A phenylalanine sits on a helix of the target, a DNA alkylation repair protein from Heyndrickxia, its greasy ring available to a partner. Around it lie more hydrophobic side chains and several lysines. A 79-residue minibinder meets this surface with its first and third helices.

The target sequence, possibly one domain of the protein: MLPVKIIEELIKESANNDEAIQMERYMKNHFKFFGARAPVVKGIFKKLITDYTIHPDELKEIVTHLWKKDEREYQTIAILFLNRYQKWLKEEDIGLIEYCITNKSWWDSVDSIAPNAFGYYLKAYPQHKPEIIEKWLSSNNLWLQRSILLYQLKYKKDTDVSILFDSILRLKDSKEFFSRRQLDGHYGSIQKQIHKKL

The starting binder: MSRSPEERLEIILDRIARLLQAIKDGGPVEELESMYEEIRSEIEEAKRINPDNDESLSWLELILEMLESIIEDLAEEES

Predicted starting complex, target first:
């Protein structure tokens, strides 16, 4: 994809080793960084959408390609594309949303996707809402479960309080969710899972 | 320390569940606001006691923001 090559060059031009070290520590060393902080990444995104015409057929490929990259700024830009063009999401794109929530998962990515692209998707395709909510709450994946709690964040008066209530009660009874949530830093959860298998 | 982090979390979630039930039951806005303030105070106290664990409470602050928005909308409908 032509935009991805240009994205890589613009991010690399913005690299800053001192900033990268600080950003990596802030994310508990779960991700590599070039060192481009949020205002720089948003500036790159604005430049890309100003200088290039992005077509709906390109969205999934751009997001997927960026998601496979090691440095976290790639996922930050992928999320900006996903959220900016959420109206282009097709019914089958629940698979792309689920992929992004379940891969390279951390609070920065999940809390940005859930109330935006995912929240939009469930409004646009409400016929799938009961199935997706049941699947994700029963999944034992804390990021999918967290997304069910957060997808209505921006709904305001359209918020379905019954869904929120039922979801909280279901997860409140889940000892596994609460253990992992207290260790929402992710680092402790990974280490505890390794020790449990030993 | 009078309560563990786990016990504090259970209290907060219990209060959130009770507020959501009161919203579903059509409770008076003034009582919903009081229940909201209790939840907010518990989250603030939990953060004060364990400032190093602020990230573990961050999603509760997002839930609190959602609850505030719901109650604000209900308050507008009553006025």
């Amino acid at each position: 994809m032509l935009p991805v090559k240009i994205i890589e060059e613009l991010i690399k031009e913005s690299a800053n080793n001192d900033e990268a070290i600080q950003m990596e520590r802030y994310m508990k060393n779960h991700f590599k960084f070039f060192g481009a902080r949020a205002p720089v990444v948003k500036g790159i995104f604005k430049k890309l959408i100003t200088d290039y015409t992005i077509h709906p057929d390109e969205l999934k490929e751009i997001v997927t390609h960026l998601w496979k990259k090691d440095e976290r700024e790639y996922q930050t830009i992928a999320i900006l594309f996903l959220n900016r063009y959420q109206k282009w999401l097709k019914e089958e794109d629940i698979g792309l949303i689920e992929y992004c929530i379940t891969n390279k998962s951390w609070w920065d990515s999940v809390d940005s996707i859930a109330p935006n692209a995912f929240g939009y998707y469930l409004k646009a395709y409400p016929q799938h809402k009961p199935e997706i909510i049941e699947k994700w709450l029963s999944s034992n994946n804390l990021w999918l479960q967290r997304s069910i709690l957060l997808y209505q964040l921006k709904y305001k008066k359209d918020t379905d309080v019954s869904i929120l209530f039922d979801s909280i009660l279901r997860l409140k009874d889940s000892k596994e969710f609460f253990s992992r949530r207290q260790l929402d830093g992710h680092y402790g959860s990974i280490q505890k899972q390794i020790h449990k298998k030993l | 320390m009078s309560r563990s982090p786990e016990e504090r979390l259970e209290i907060i979630l219990d209060r959130i569940a009770r507020l959501l039930q009161a919203i579903k039951d059509g409770g008076p806005v003034e009582e919903l606001e009081s229940m909201y303030e209790e939840i907010r105070s518990e989250i603030e106290e939990a953060k004060r006691i364990n400032p190093d664990n602020d990230e573990s409470l961050s999603w509760l602050e997002l839930i609190l923001e959602m609850l505030e928005s719901i109650i604000e909308d209900l308050a507008e409908e009553e006025s």

Nothing here is measured: every structure and every effect on binding is a prediction. Each mutant is built from the current lead, the best design so far, and compared with it.

### Position 21

Q: Is Q21N predicted to make this binder stickier?

A: No, less sticky. Gln21, on the binder's first helix, rests against that ring, the target's Phe165, and asparagine still reaches it. The contacts don't explain the drop, though asparagine is shorter and generally less comfortable in a helix. The starting design remains the current lead.

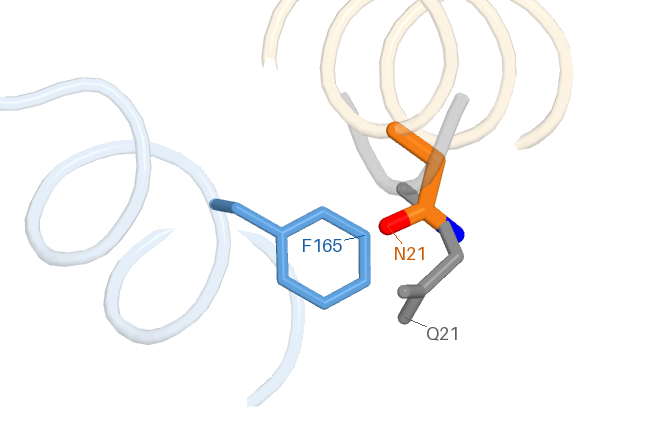
Q21N beside the target's Phe165, with the old side chain gray, the new one orange and target residues blue. These views use one predicted model apiece and draw its polar contacts as dashes; a bond that most other predictions lack is treated as absent in the text.

### Positions 10, 13, 62 and 73

Q: What is the computed outcome of E10A, L13M, L62D and D73E together?

A: Impaired binding. Ala10 only grazes the target, and Met13 spreads further over its hydrophobic surface. On the third helix, however, Asp62 keeps the target's Leu153 but loses Asp111 and Leu150, while Glu73 lacks the old hydrogen bond to the backbone of Lys157. A negative charge among leucines and near an aspartate is a plausible culprit, though no replacement is isolated. All are discarded.

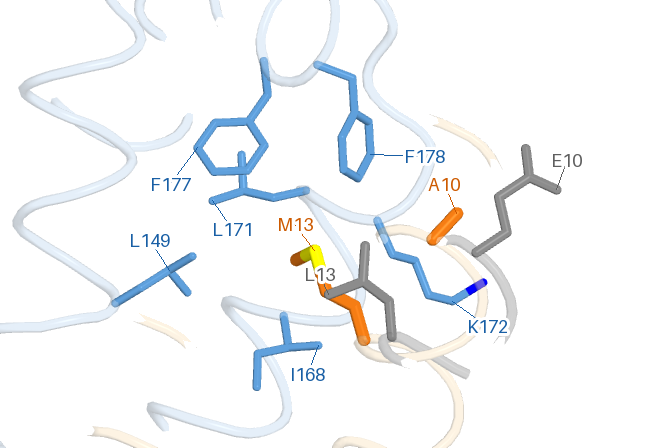
L13M and E10A near the target's Ile168, Lys172, Phe177 and Phe178.

### Positions 6, 13, 55 and 58

Q: After E6V, L13R, E55V and S58R, does the modelled binder hold on more or less avidly?

A: Much less avidly, and in a different pose. Val6 loses the target's Gln182, and residue 13 moves from Lys172 and Phe178 to Phe165. Val55 now meets Phe178, and Arg58 forms a salt bridge with Asp184. Arginine may be unwelcome beside Lys172, but with the whole binder displaced, blame is hard to assign. The current lead stays.

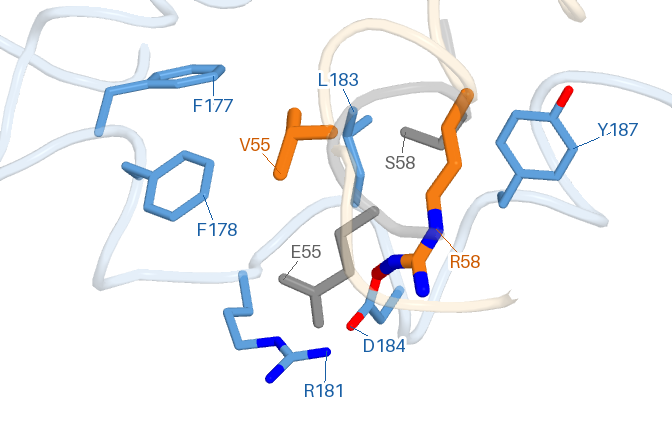
E55V and S58R near the target's Phe178 and Asp184, with the old binder laid onto the new pose.

### Position 13

Q: In which direction does L13F move predicted binding?

A: Upward: binding improves. Like the leucine, the binder's Phe13 lies against the target's Lys172 and Phe178, where a ring can meet both a lysine's hydrocarbon stem and another ring. The pose also shifts, bringing the binder's Glu65 against the target's Leu153, so the gain may not be purely local. This mutant becomes the current lead.

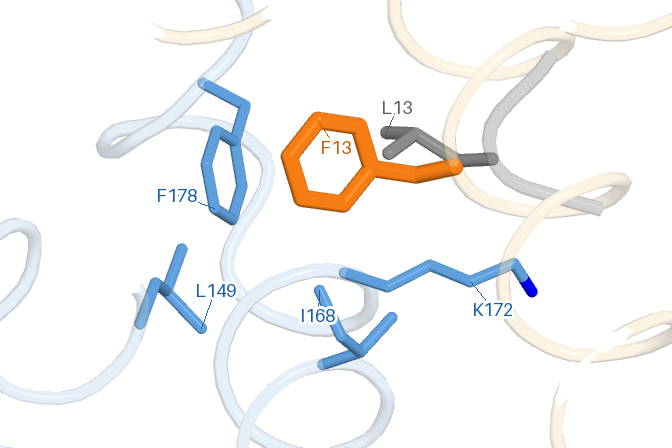
L13F among the target's Leu149, Ile168, Lys172 and Phe178.

### Positions 5, 6, 52 and 58

Q: Do P5V, E6V, D52L and S58G sacrifice computed binding strength?

A: No, strength is roughly preserved. In this comparison the old side chains at most brush the target, and the new ones do likewise, which probably explains the indifference. The salt bridge from the binder's Asp14 to the target's Lys172 disappears without an evident net cost. None is carried forward.

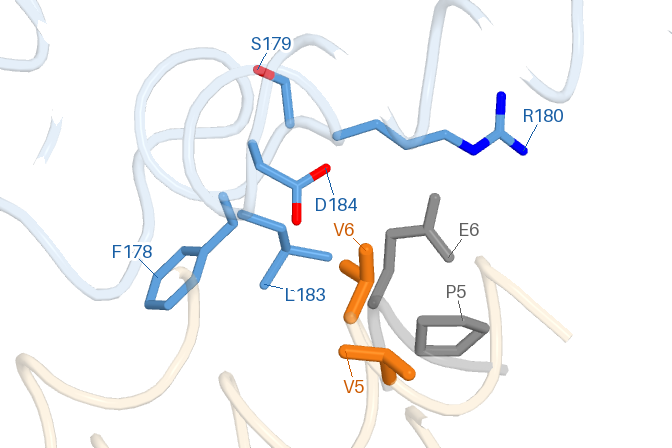
E6V and P5V near the target's Phe178, Ser179, Arg180 and Leu183.

### Position 73

Q: Is the D73N mutant predicted to bind more strongly?

A: Yes, it appears to. Asp73, late in the binder's third helix, hydrogen-bonds to the backbone of the target's Lys157. Asn73 bonds to the backbone of Lys156 instead and leans on Lys157. Giving up an acid beside lysines looks costly, but an amide can donate hydrogen bonds as well as accept them, which may suit this loop's backbone. D73N joins the current lead.

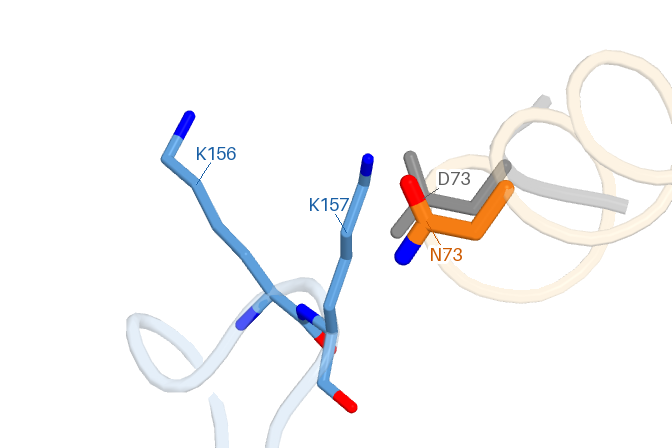
D73N beside the target's Lys156 and Lys157.

### Position 21 with arginine

Q: Does Q21R make the binder stickier in the model?

A: No, about equally sticky. The binder's Arg21 lies against the target's Phe165 just as glutamine does. A long stem may serve the ring well enough, with the charged tip adding little. The current lead keeps Gln21.

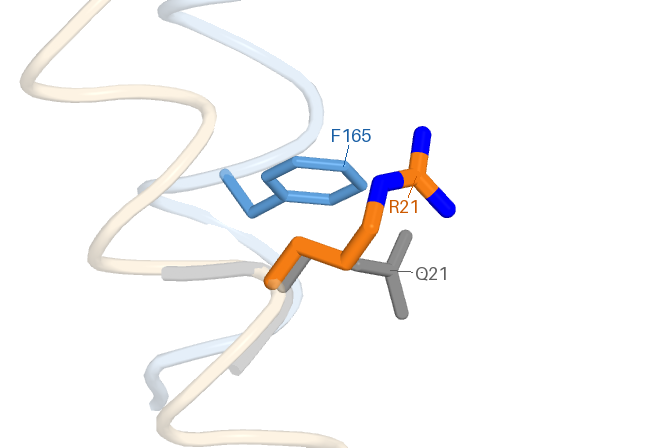
Q21R next to the target's Phe165.

### Positions 5, 24, 25 and 59

Q: How do P5V, K24L, D25Q and W59L together affect predicted binding?

A: They improve it. Val5 and Gln25 make no lasting contact. Leu24 keeps the lysine's partners, the target's Ser162 and Phe165, and adds Val161. On the third helix, Leu59 retains the target's Arg146, Leu149 and Phe177, trading Gln182 for Leu150.

Elsewhere, the binder's Glu10 gains a salt bridge to Lys175, Ala17 meets Lys172 and Leu20 meets Ile168, while Ile63 leaves Leu149 and Leu150. The new leucines plausibly fit these greasy patches better, but credit belongs to the group, which all enters the current lead.

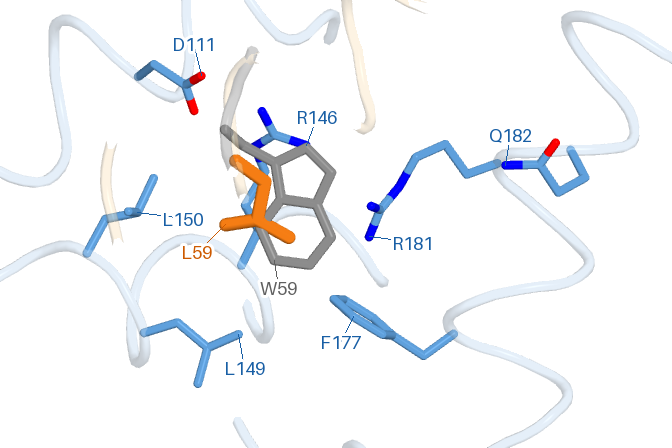
W59L among the target's Arg146, Leu149, Leu150 and Phe177.

### Position 24

Q: After L24W, is the binder expected to bind more or less avidly?

A: Less avidly, it seems. The binder's Trp24 still touches the target's Ser162 and Phe165 but loses Val161. Farther away, the binder's Asp54 loses a hydrogen bond to Tyr26, and Ser58 parts from Trp107. The bulky ring may disturb how the whole binder sits. Leu24 stays.

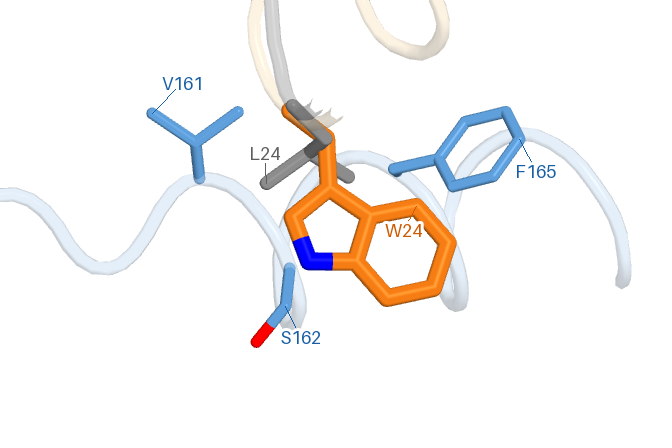
L24W by the target's Val161, Ser162 and Phe165.

### Position 10

Q: Which way does E10Q shift computed binding?

A: Neither way, to speak of. The binder's Gln10 stays against the target's Phe178 but cannot keep the salt bridge to Lys175. That pairing seems dispensable, perhaps because water competes for both charges. The current lead retains Glu10.

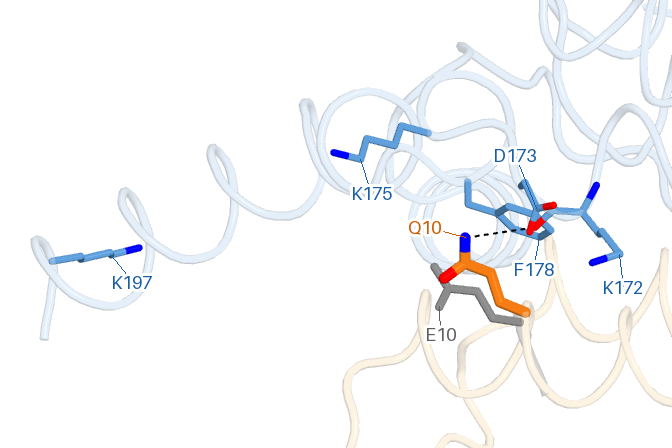
E10Q near the target's Lys172, Lys175 and Phe178.

### Position 21 with lysine

Q: Does Q21K sacrifice predicted binding strength?

A: No, strength holds about level. The binder's Lys21 also meets the target's Phe165, although Glu10 loses its bridge to Lys175 and Asn73 slips off Lys157. Glutamine, arginine and lysine all outdo asparagine here, suggesting that length or helix preference matters more than charge. Gln21 remains.

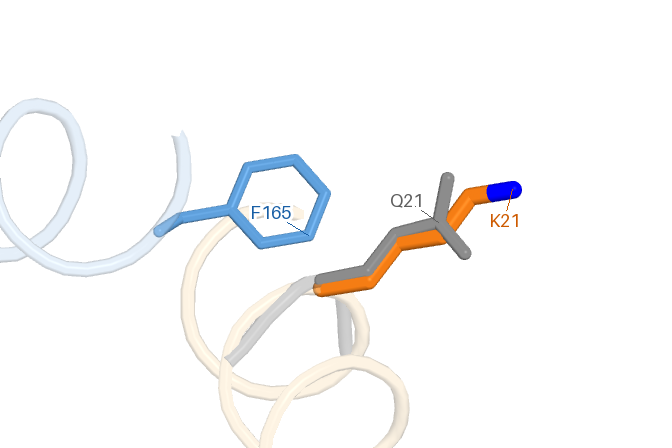
Q21K against the target's Phe165.

### Position 23

Q: Is the I23F mutant predicted to bind more strongly?

A: No, it appears comparable. Ile23, on the binder's first helix, only skims the target's Val161, and phenylalanine makes fuller contact. But the binder's Leu20 loses Ile168 and Asp54 loses Tyr26, possibly cancelling any gain. The replacement is not kept.

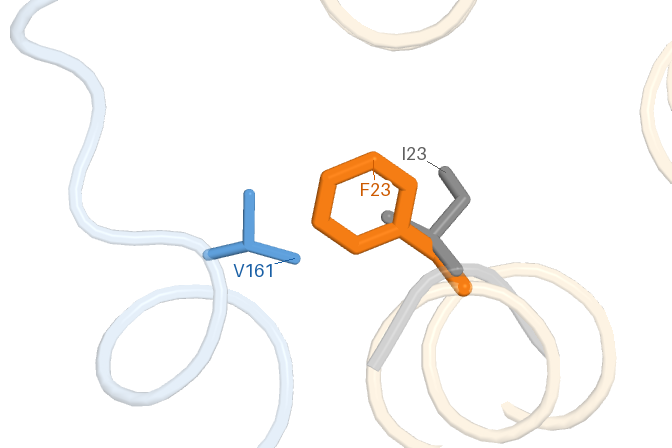
I23F beside the target's Val161.

### Position 13 with glutamine

Q: Does F13Q make the modelled binder stickier?

A: No, about equally sticky. By now the binder's Phe13 touches the target's Leu149, Ile168, Lys172, Phe177 and Phe178; glutamine keeps only Lys172 and Phe178. Its neighbours Leu9, Ile16 and Ala17 lose contacts too.

The third helix may compensate: Ser58 hydrogen-bonds to the target's Arg146, Ile63 reaches Ile168 and Met66 reaches Leu164. So an aromatic ring is apparently not essential in this design, although the current lead keeps it.

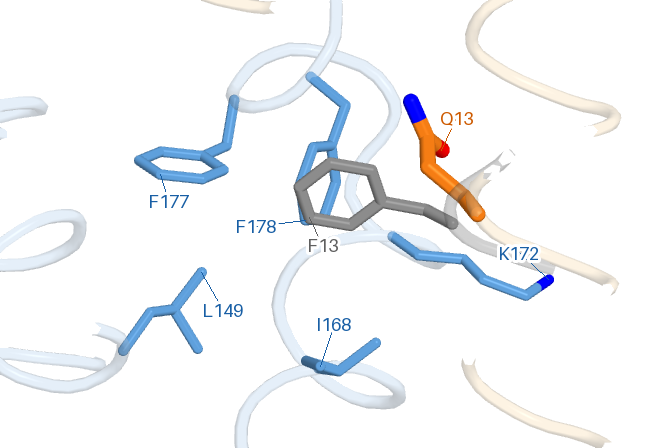
F13Q among the target's Leu149, Ile168, Lys172, Phe177 and Phe178.

### Position 69

Q: What is the predicted binding outcome of S69Q?

A: Essentially unchanged binding. Ser69, on the binder's third helix, hardly reaches the target's Lys156, whereas the longer glutamine settles against it. Touching a flexible loop lysine probably earns little. Ser69 stays.

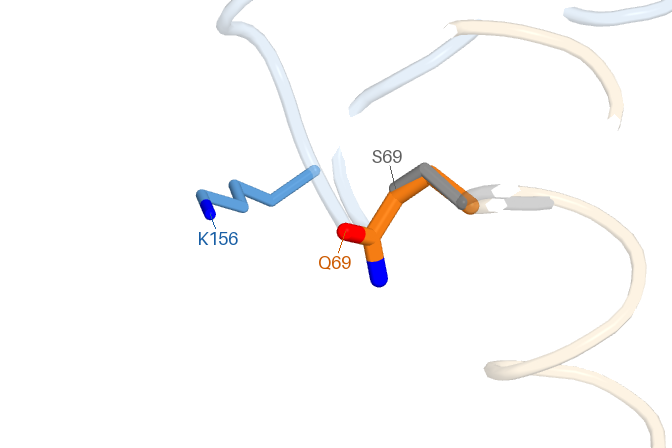
S69Q next to the target's Lys156.

### Position 52

Q: After D52M, does the binder bind more or less avidly in the model?

A: Apparently neither. Asp52, in a binder loop, just brushes the target's Lys28, and methionine finds no stable partner, so little seems at stake. The hydrogen bond from the binder's Asp54 to the target's Tyr26 also goes. The replacement is dropped.

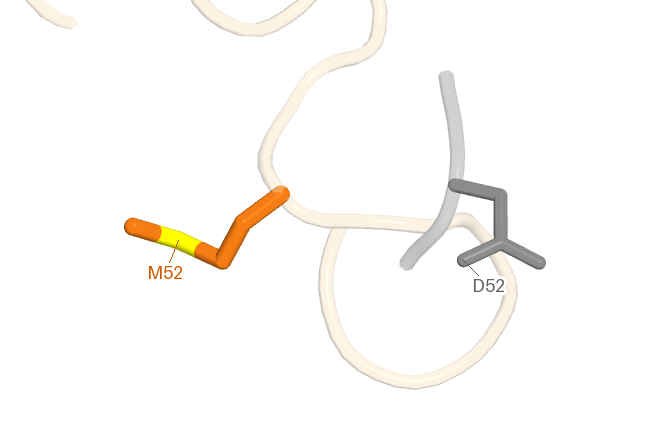
D52M, with the old binder laid onto the new pose and no target residue close enough to draw.

### What this target wants

The best design carries P5V, L13F, K24L, D25Q, W59L and D73N. It is predicted to bind far better than the start, with a confidently modelled interface.

Its sequence: MSRSVEERLEIIFDRIARLLQAILQGGPVEELESMYEEIRSEIEEAKRINPDNDESLSLLELILEMLESIIENLAEEES

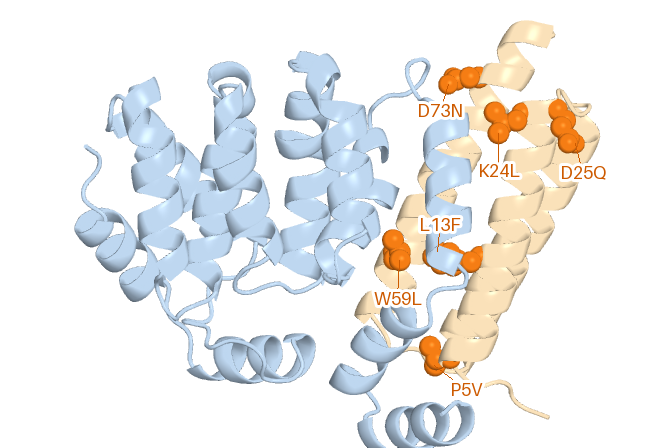
The final complex, with the target pale blue, the binder pale orange and side chains that differ from the start as orange spheres.

The predictions favor a largely hydrophobic face across both helices. On the first, the binder's Phe13 occupies the patch around the target's Ile168, Phe177 and Phe178, outdoing leucine, though glutamine later proves comparable. Leu20, Leu24 and a long side chain at 21 gather around the target's Phe165. On the third, Leu59, Leu62 and Met66 cover the stretch from the target's Leu149 to Leu153, and Ile70 meets Val161.

Polar residues complete the interface. The binder's Asp54, Glu55 and Ser58 surround the target's Trp107, and asparagine is preferred to aspartate at 73, beside the lysine-bearing loop. The salt bridges from Glu10 and Asp14 look expendable, and extra contact from 23 or 69 brings no clear gain.

The predictions argue against asparagine at 21 and tryptophan at 24. Arginine at 13 and aspartate at 62 also deserve caution, though each appears only alongside other replacements.